The target is restriction endonuclease subunit S, or possibly one domain of it.

Target sequence: MKSNYKKIGAFVRQVSSRNTDLSVTNLKGININKEFMPSVANINGTDLSKYKVVNKGQFAFNPMHVGRDEMLPISLWLEDEPIIVSPAYIVFEIIDQSILDPKYLMMWCSRSEFDRNCWFTTDSSVRGGFSWEDFCDIEIPIYSPSYQNKIIKEYNHIVSLIECNQQTNLKRLCCINIQKLSSPQSIQI

Starting minibinder sequence: RERFTEEEREAAMERFFGSDDQDAFFSSLDPASIDERLRLLARIFDTDKLWRALRAFRRARRRARR

Backbone model:
């Protein structure tokens, strides 16, 4: 079903808000697990007013080491407090969240095939880099907003059940099935 | 970790989205239904997190049958 695949670039715009008033102090990087983490960089003598602000609902990615890491460090910031990232990062946002949900895009950016495409682009590039234009050319399937919400809801529901419910809780789910009708009473987890 | 053709991914999306009764499918606590949904998500999104979750779930199912 290729007809619903669209270039990411049609739904996003790059942003470059700078921390010019130095009001944001929370400096982050993005790790190989695609999570924001406190930066380990030495910032002595660094002009933090040139750092890019990432607000709630915005993405950042680091294009600098895709060839080395064989993945794109990309993450979605969902907290109310803004952060800053180094100028080497690209920051972008969804143009219209009623058409493309940021959480849906982040799920697609989490795919191993996504990382393989980013790495292949870097490996094949004459300049050996990964660019904003390369990111924008990646295609993902754009389902209706209601289907995007179903995917997000189900993903979060199942993964939360498994992650919050370690080995013991998985056994409880299996026992619930064996007993069939003793489902949801064990709420005191 | 499995690799998928585009046809296999599209089939997984059709199975996942094409359910006639979405609420019943997505709310079931039957382990076979959970396994199917988790397997479909893992095939669609192919993330390490989802594959690890599927393996952990299946491991727990085997232990519970004892």
């Amino acid at each position: 079903m290729k007809s619903n695949y669209k270039k990411i670039g049609a739904f996003v715009r790059q942003v470059s808000s700078r921390n010019t008033d130095l009001s944001v102090t929370n400096l982050k990087g993005i790790n190989i697990n695609k999570e924001f983490m406190p930066s380990v960089a030495n910032i002595n003598g660094t002009d933090l007013s040139k750092y890019k602000v990432v607000n709630k609902g915005q993405f950042a990615f680091n294009p600098m080491h895709v060839g080395r890491d064989e993945m794109l460090p990309i993450s979605l910031w969902l907290e109310d407090e803004p952060i800053i990232v180094s100028p080497a990062y690209i920051v972008f946002e969804i143009i219209d969240q009623s058409i493309l949900d940021p959480k849906y895009l982040m799920m697609w950016c989490s795919r191993s095939e996504f990382d393989r495409n980013c790495w292949f682009t870097t490996d094949s590039s004459v300049r050996g880099g990964f660019s904003w234009e390369d990111f924008c050319d990646i295609e993902i399937p754009i389902y209706s907003p209601s289907y995007q919400n179903k995917i997000i809801k189900e993903y979060n529901h199942i993964v939360s059940l498994i992650e919050c419910n370690q080995q013991t809780n998985l056994k409880r789910l299996c026992c619930i099935n064996i007993q069939k009708l003793s489902s949801p009473q064990s709420i005191q987890i | 970790r499995e690799r998928f053709t585009e046809e296999e991914r599209e089939a997984a999306m059709e199975r996942f989205f094409g359910s006639d009764d979405q609420d019943a499918f997505f709310s079931s606590l039957d382990p076979a239904s959970i396994d199917e949904r988790l397997r479909l998500l893992a095939r669609i999104f192919d993330t390490d997190k989802l594959w690890r979750a599927l393996r952990a779930f299946r491991r727990a199912r085997r232990r519970a049958r004892r």

All structures and binding outcomes here are computed predictions, and none comes from an assay.

## Step 1: F57L

F57L is predicted to be a loss for binding. Phe57, in the binder's fourth helix, rests against target Leu170, and the variant has no reliable modelled placement. Leucine is also hydrophobic but may be too small to fill that space. The starting sequence remains the working design.

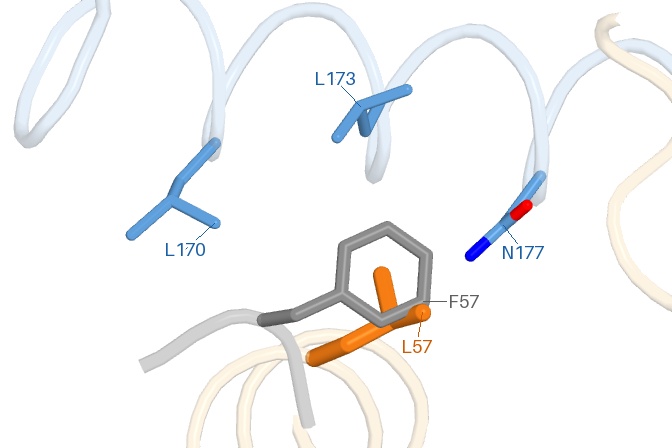
F57L near target Leu170, Leu173 and Asn177, with the old side chain gray, the new one orange and target residues blue. In every panel, a dashed line is a polar contact in that particular model; the discussion ignores those that don't recur across predictions.

## Step 2: T47Q/K49R

Against the working design, T47Q/K49R is predicted to bind better. Binder loop residue Thr47 touches target Ser110. The longer Gln47 keeps that contact and adds hydrogen bonds to the target's Met107 backbone and Tyr155. In the fourth helix, Lys49's salt bridge to target Glu163 gives way to a hydrogen bond from Arg49 to Tyr155. The new hydrogen bonds plausibly help, although this step cannot separate the substitutions. Both are carried forward.

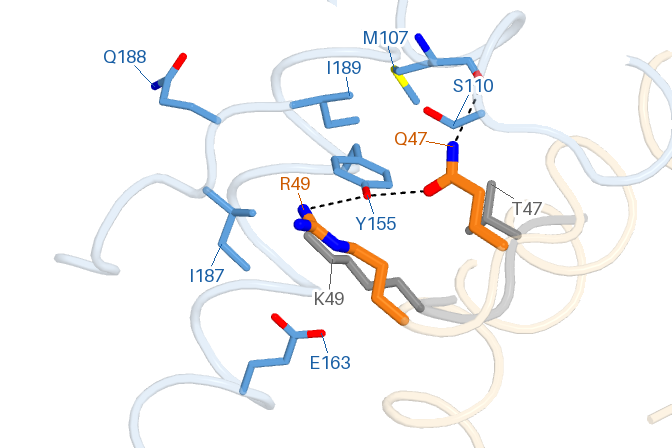
T47Q/K49R with target Met107, Ser110, Tyr155 and Glu163.

## Step 3: F26L

The binder with F26L is comparable to the working design in predicted binding. Phe26, in the second helix, lies against target Lys150 and Glu154, while leucine retains only Glu154. The pose shifts, and contacts gained elsewhere may offset those lost. Phe26 stays.

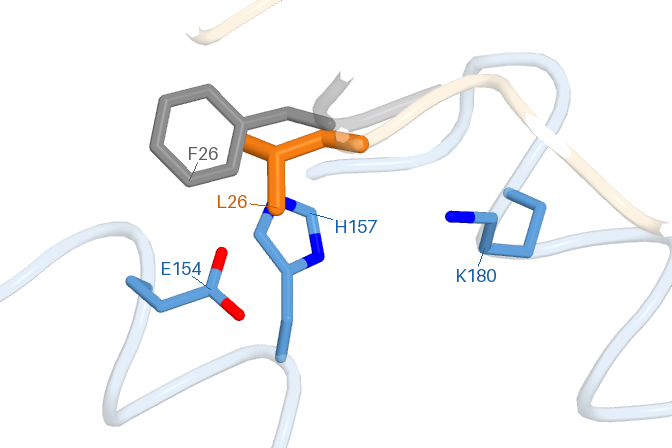
F26L near target Glu154, His157 and Lys180, with the old binder laid onto the new pose.

## Step 4: M13L/L38E

M13L/L38E rates as a large predicted loss, with no dependable docked structure. Met13, in the binder's first helix, fits against target Trp108, Pro141 and Tyr143, and Leu38, in the third, meets target Ile158 and Ile162. Branched leucine may fit less well than flexible methionine, and glutamate brings charge to a hydrophobic patch. Either could be responsible, and neither is kept.

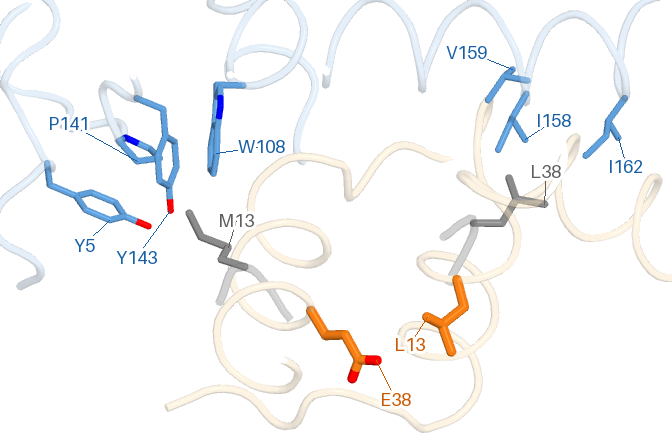
M13L/L38E laid onto the earlier pose, with target Trp108, Pro141, Tyr143, Ile158 and Ile162.

## Step 5: F17E

When F17E is compared with the working design, its predicted binding is far worse. Phe17, in the first helix, contacts target Tyr143, Tyr147 and Ile151, and the variant cannot be placed with confidence. Losing the ring's hydrophobic contacts may be costly in this particular sequence. The substitution is set aside.

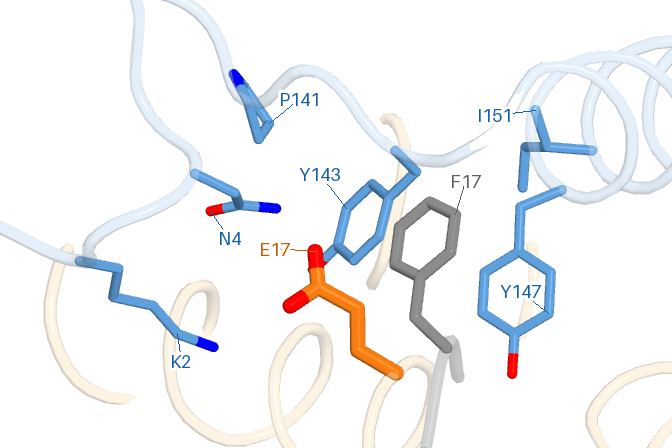
F17E laid onto the earlier pose, with target Tyr143, Tyr147 and Ile151.

## Step 6: R1I/R37E

The binder with R1I/R37E is predicted to be much weaker, and its position on the target is uncertain. The binder's terminal Arg1 hydrogen-bonds to target Ser112, which an isoleucine side chain cannot do. Arg37, in the third helix, touches target Ile158 and forms a salt bridge with Glu154. Reversing its charge would probably cause repulsion, though that effect is not isolated. Both arginines stay.

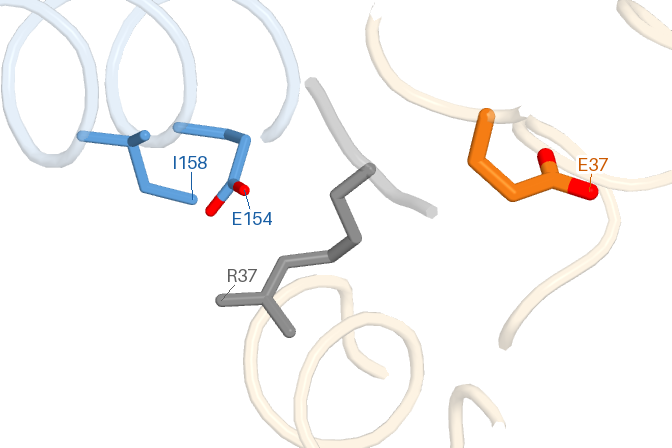
R37E laid onto the earlier pose, with target Glu154 and Ile158.

## Step 7: F17R

F17R is a large loss for predicted binding. Phe17's contacts with target Tyr143, Tyr147 and Ile151 again give way to an unreliable model. Both charges fare poorly in this sequence, which suggests that removing the ring matters more here than the sign of the charge. The working design is unchanged.

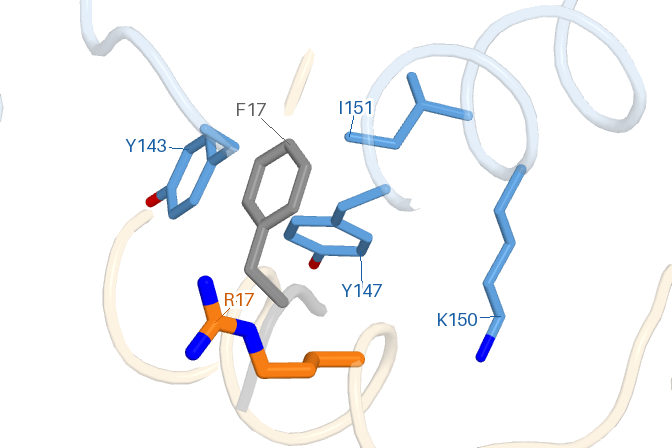
F17R with target Tyr143, Tyr147, Lys150 and Ile151.

## Step 8: S19Q/A42I

Relative to the working design, S19Q/A42I is computed to bind better. Neither binder position 19, in a loop, nor 42, in the third helix, touches the target consistently before or after, and binder Arg61 loses its contact with target Cys174. The contacts do not explain the gain, which might arise within the binder's own fold. Both substitutions are carried forward.

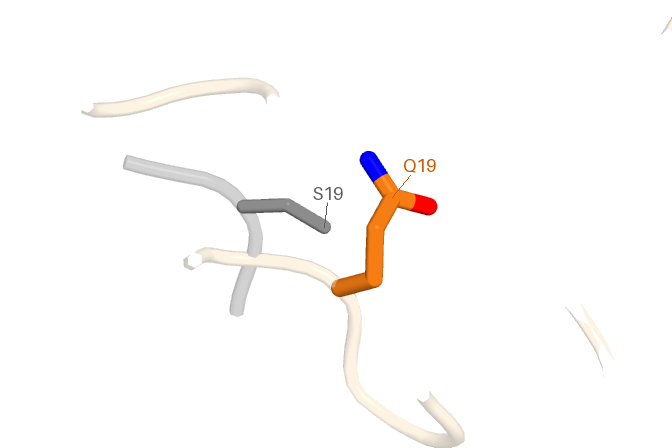
S19Q, with no target residue close enough to be drawn.

## Step 9: I44E/A56L

The binder with I44E/A56L is far weaker in prediction and finds no trustworthy placement. Ile44, in the third helix, sits against target Trp108 and Ile151, and its backbone hydrogen-bonds to target Arg111. Ala56, in the fourth, has no steady target contact. A carboxylate among hydrophobic residues is a likely cause, but the bulkier Leu56 could contribute. Neither is kept.

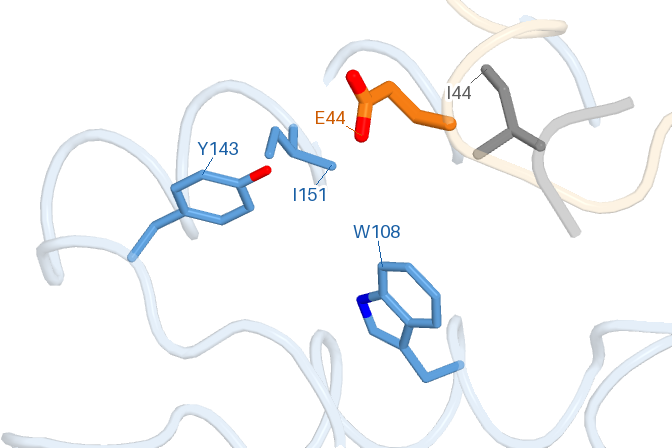
I44E with target Trp108, Tyr143 and Ile151.

## Step 10: E6D/R37V

E6D/R37V counts as a large predicted loss, leaving the binding mode unresolved. Glu6, in the first helix, hydrogen-bonds to target Tyr5, which the shorter aspartate may not reach. Valine cannot reproduce binder Arg37's salt bridge to target Glu154. Both variants lacking Arg37 fare badly, suggesting that the bridge matters, although each carries a second substitution. The pair is dropped.

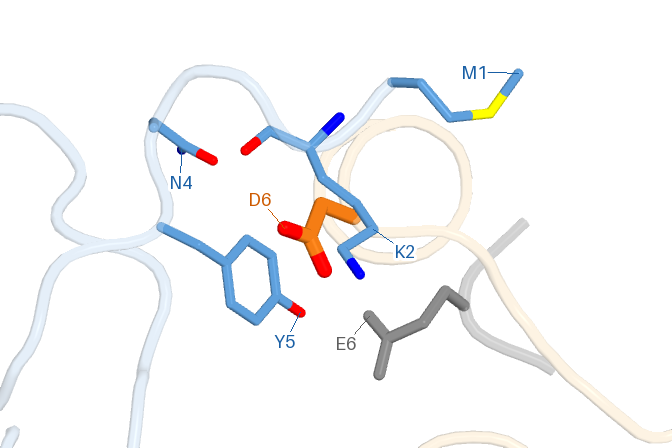
E6D laid onto the earlier pose, with target Met1, Lys2, Asn4 and Tyr5.

## Step 11: L29I

Set against the working design, L29I gives about the same predicted binding. Binder loop residue Leu29 touches target Leu161, whereas isoleucine touches Ile176, and binder Arg61 regains target Cys174. One hydrophobic contact appears to stand in for another. Leu29 stays.

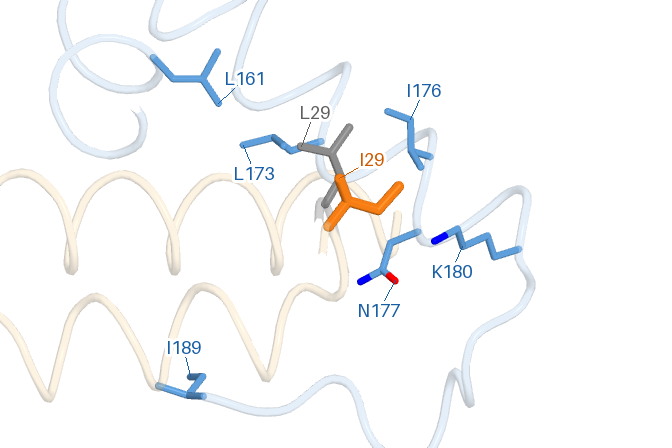
L29I with target Leu161, Leu173, Ile176 and Asn177.

## Step 12: L41V/R63Y

The binder with L41V/R63Y is predicted to be weaker. Leu41, in the third helix, only grazes target Ile151, Glu154, Tyr155 and Ile158, while valine settles against Ile158. Binder position 63 makes no steady contact as either residue. The pose shifts, moving binder Leu38 from target Ile162 to Leu161. The smaller valine may seat the helix differently, but its effect is not isolated. Neither substitution is kept.

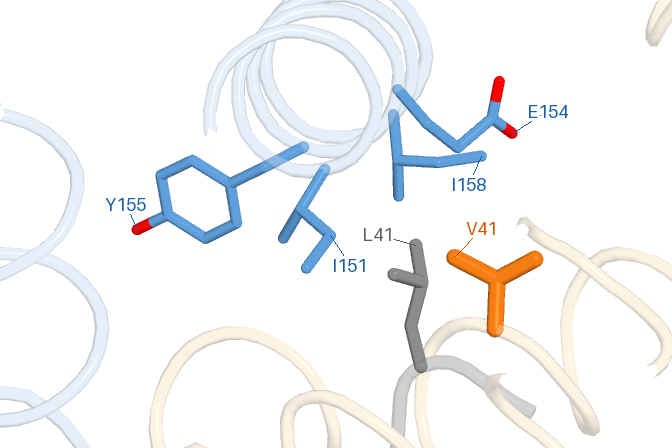
L41V with target Ile151, Glu154, Tyr155 and Ile158.

## Step 13: F17E

F17E is this time a predicted win for binding. Binder Phe17 now lies against target Tyr147, Lys150 and Ile151. Glutamate keeps the Tyr147 contact and forms a hydrogen bond to Lys150 involving the backbone. Binder Met13 leaves target Ile151 and gains Trp108, Pro141 and a backbone hydrogen bond with Tyr147.

The sequence differs from the step 5 variant only by S19Q/A42I. That pair may let the first helix sit where an acid is favorable, near the positive Lys150, though the contacts do not establish this. F17E is carried forward.

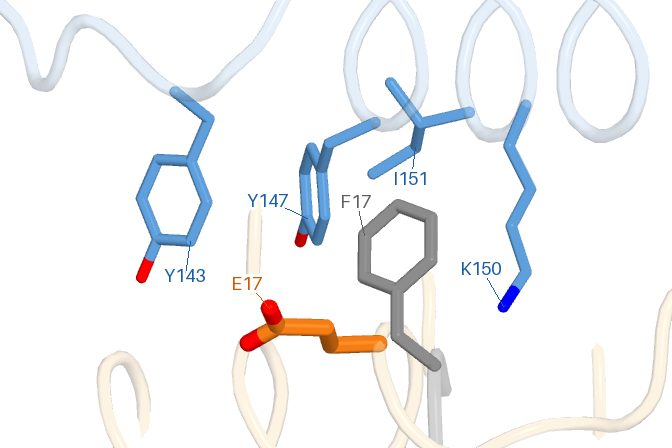
F17E with target Tyr143, Tyr147, Lys150 and Ile151.

## Step 14: R15E

Compared with the working design, R15E has better predicted binding. Position 15, in the first helix, has no steady target contact with either side chain, so the effect is probably indirect. Binder Gln22 gains hydrogen bonds to the target's Lys150 backbone and Glu154, and binder Phe25 meets target Ile158. Contacts from binder Asp21 to Lys150 and from Arg37 to Ile158 lapse. The charge reversal may help position the second helix, and it is carried forward.

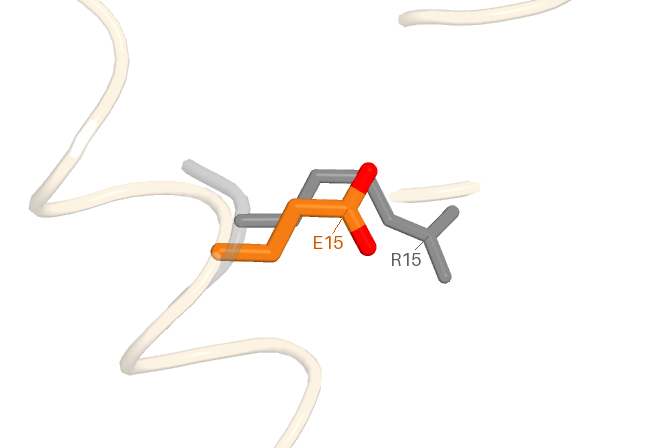
R15E, with no target residue near enough to be drawn.

## Step 15: P31R

The binder with P31R is predicted to be much weaker, with no convincing bound arrangement. Pro31, at the start of the third helix, touches target Asn177. Its rigid ring may set the local backbone shape in a way that long, flexible arginine cannot. Pro31 stays.

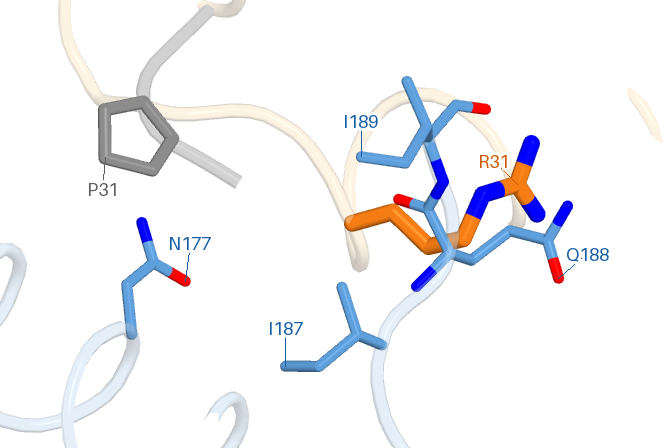
P31R laid onto the earlier pose, with target Asn177, Ile187, Gln188 and Ile189.

## Step 16: R49K

R49K is a large predicted loss. Binder Arg49 now forms a salt bridge with target Glu163, whereas lysine only touches Val159, and binder Ala60 loses target Leu170. Lysine makes this bridge in the starting design, so arginine's longer reach and broader charged group appear to matter in the present arrangement. Arg49 stays.

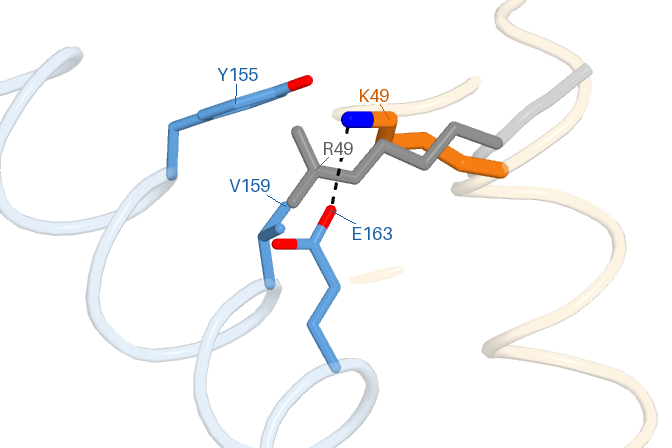
R49K with target Tyr155, Val159 and Glu163.

## Final design

The best design comes from step 14 and carries R15E/F17E/S19Q/A42I/T47Q/K49R. It is predicted to bind far better than the start, with a confidently modelled interface.

Final sequence: RERFTEEEREAAMEEFEGQDDQDAFFSSLDPASIDERLRLLIRIFDQDRLWRALRAFRRARRRARR

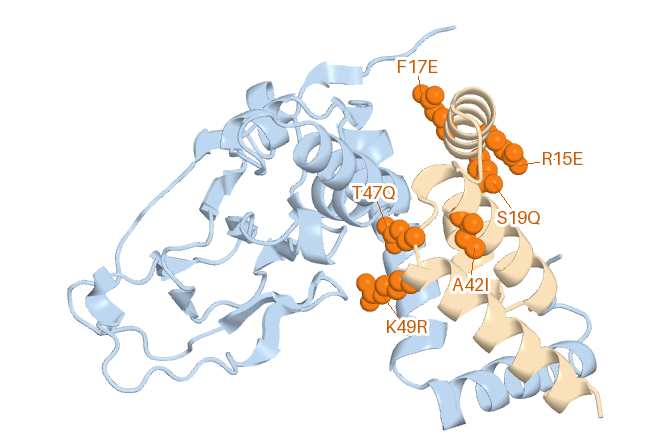
The final complex, with the target pale blue, the binder pale orange and side chains that differ from the start as orange spheres.

## What the predictions favor

The predictions favor hydrophobic side chains over two target surfaces. Binder Met13, Ile44 and Phe45 gather around target Trp108. Along the target helix, binder Phe16 and Leu41 meet Ile151, Phe25 and Leu38 meet Ile158, Leu50 meets Tyr155, and Ala53 and Phe57 meet Ile162. Position 57 prefers phenylalanine to leucine, and position 31 proline to arginine, while 26 tolerates leucine and 29 isoleucine.

Long polar side chains complete the modelled interface. Binder Arg37 and Arg49 pair with target Glu154 and Glu163, Gln47 hydrogen-bonds to the target's Met107 backbone and Tyr155, and Gln22 to its Lys150 backbone and Glu154. Glutamate is favored at binder position 15, despite making no steady contact, and at 17, but there only once S19Q/A42I is present.

The predictions argue against replacing Arg49, even with lysine. On the weaker evidence of paired substitutions, they also discourage removing Arg37, shortening Leu41, or placing acids at the hydrophobic binder positions 38 and 44.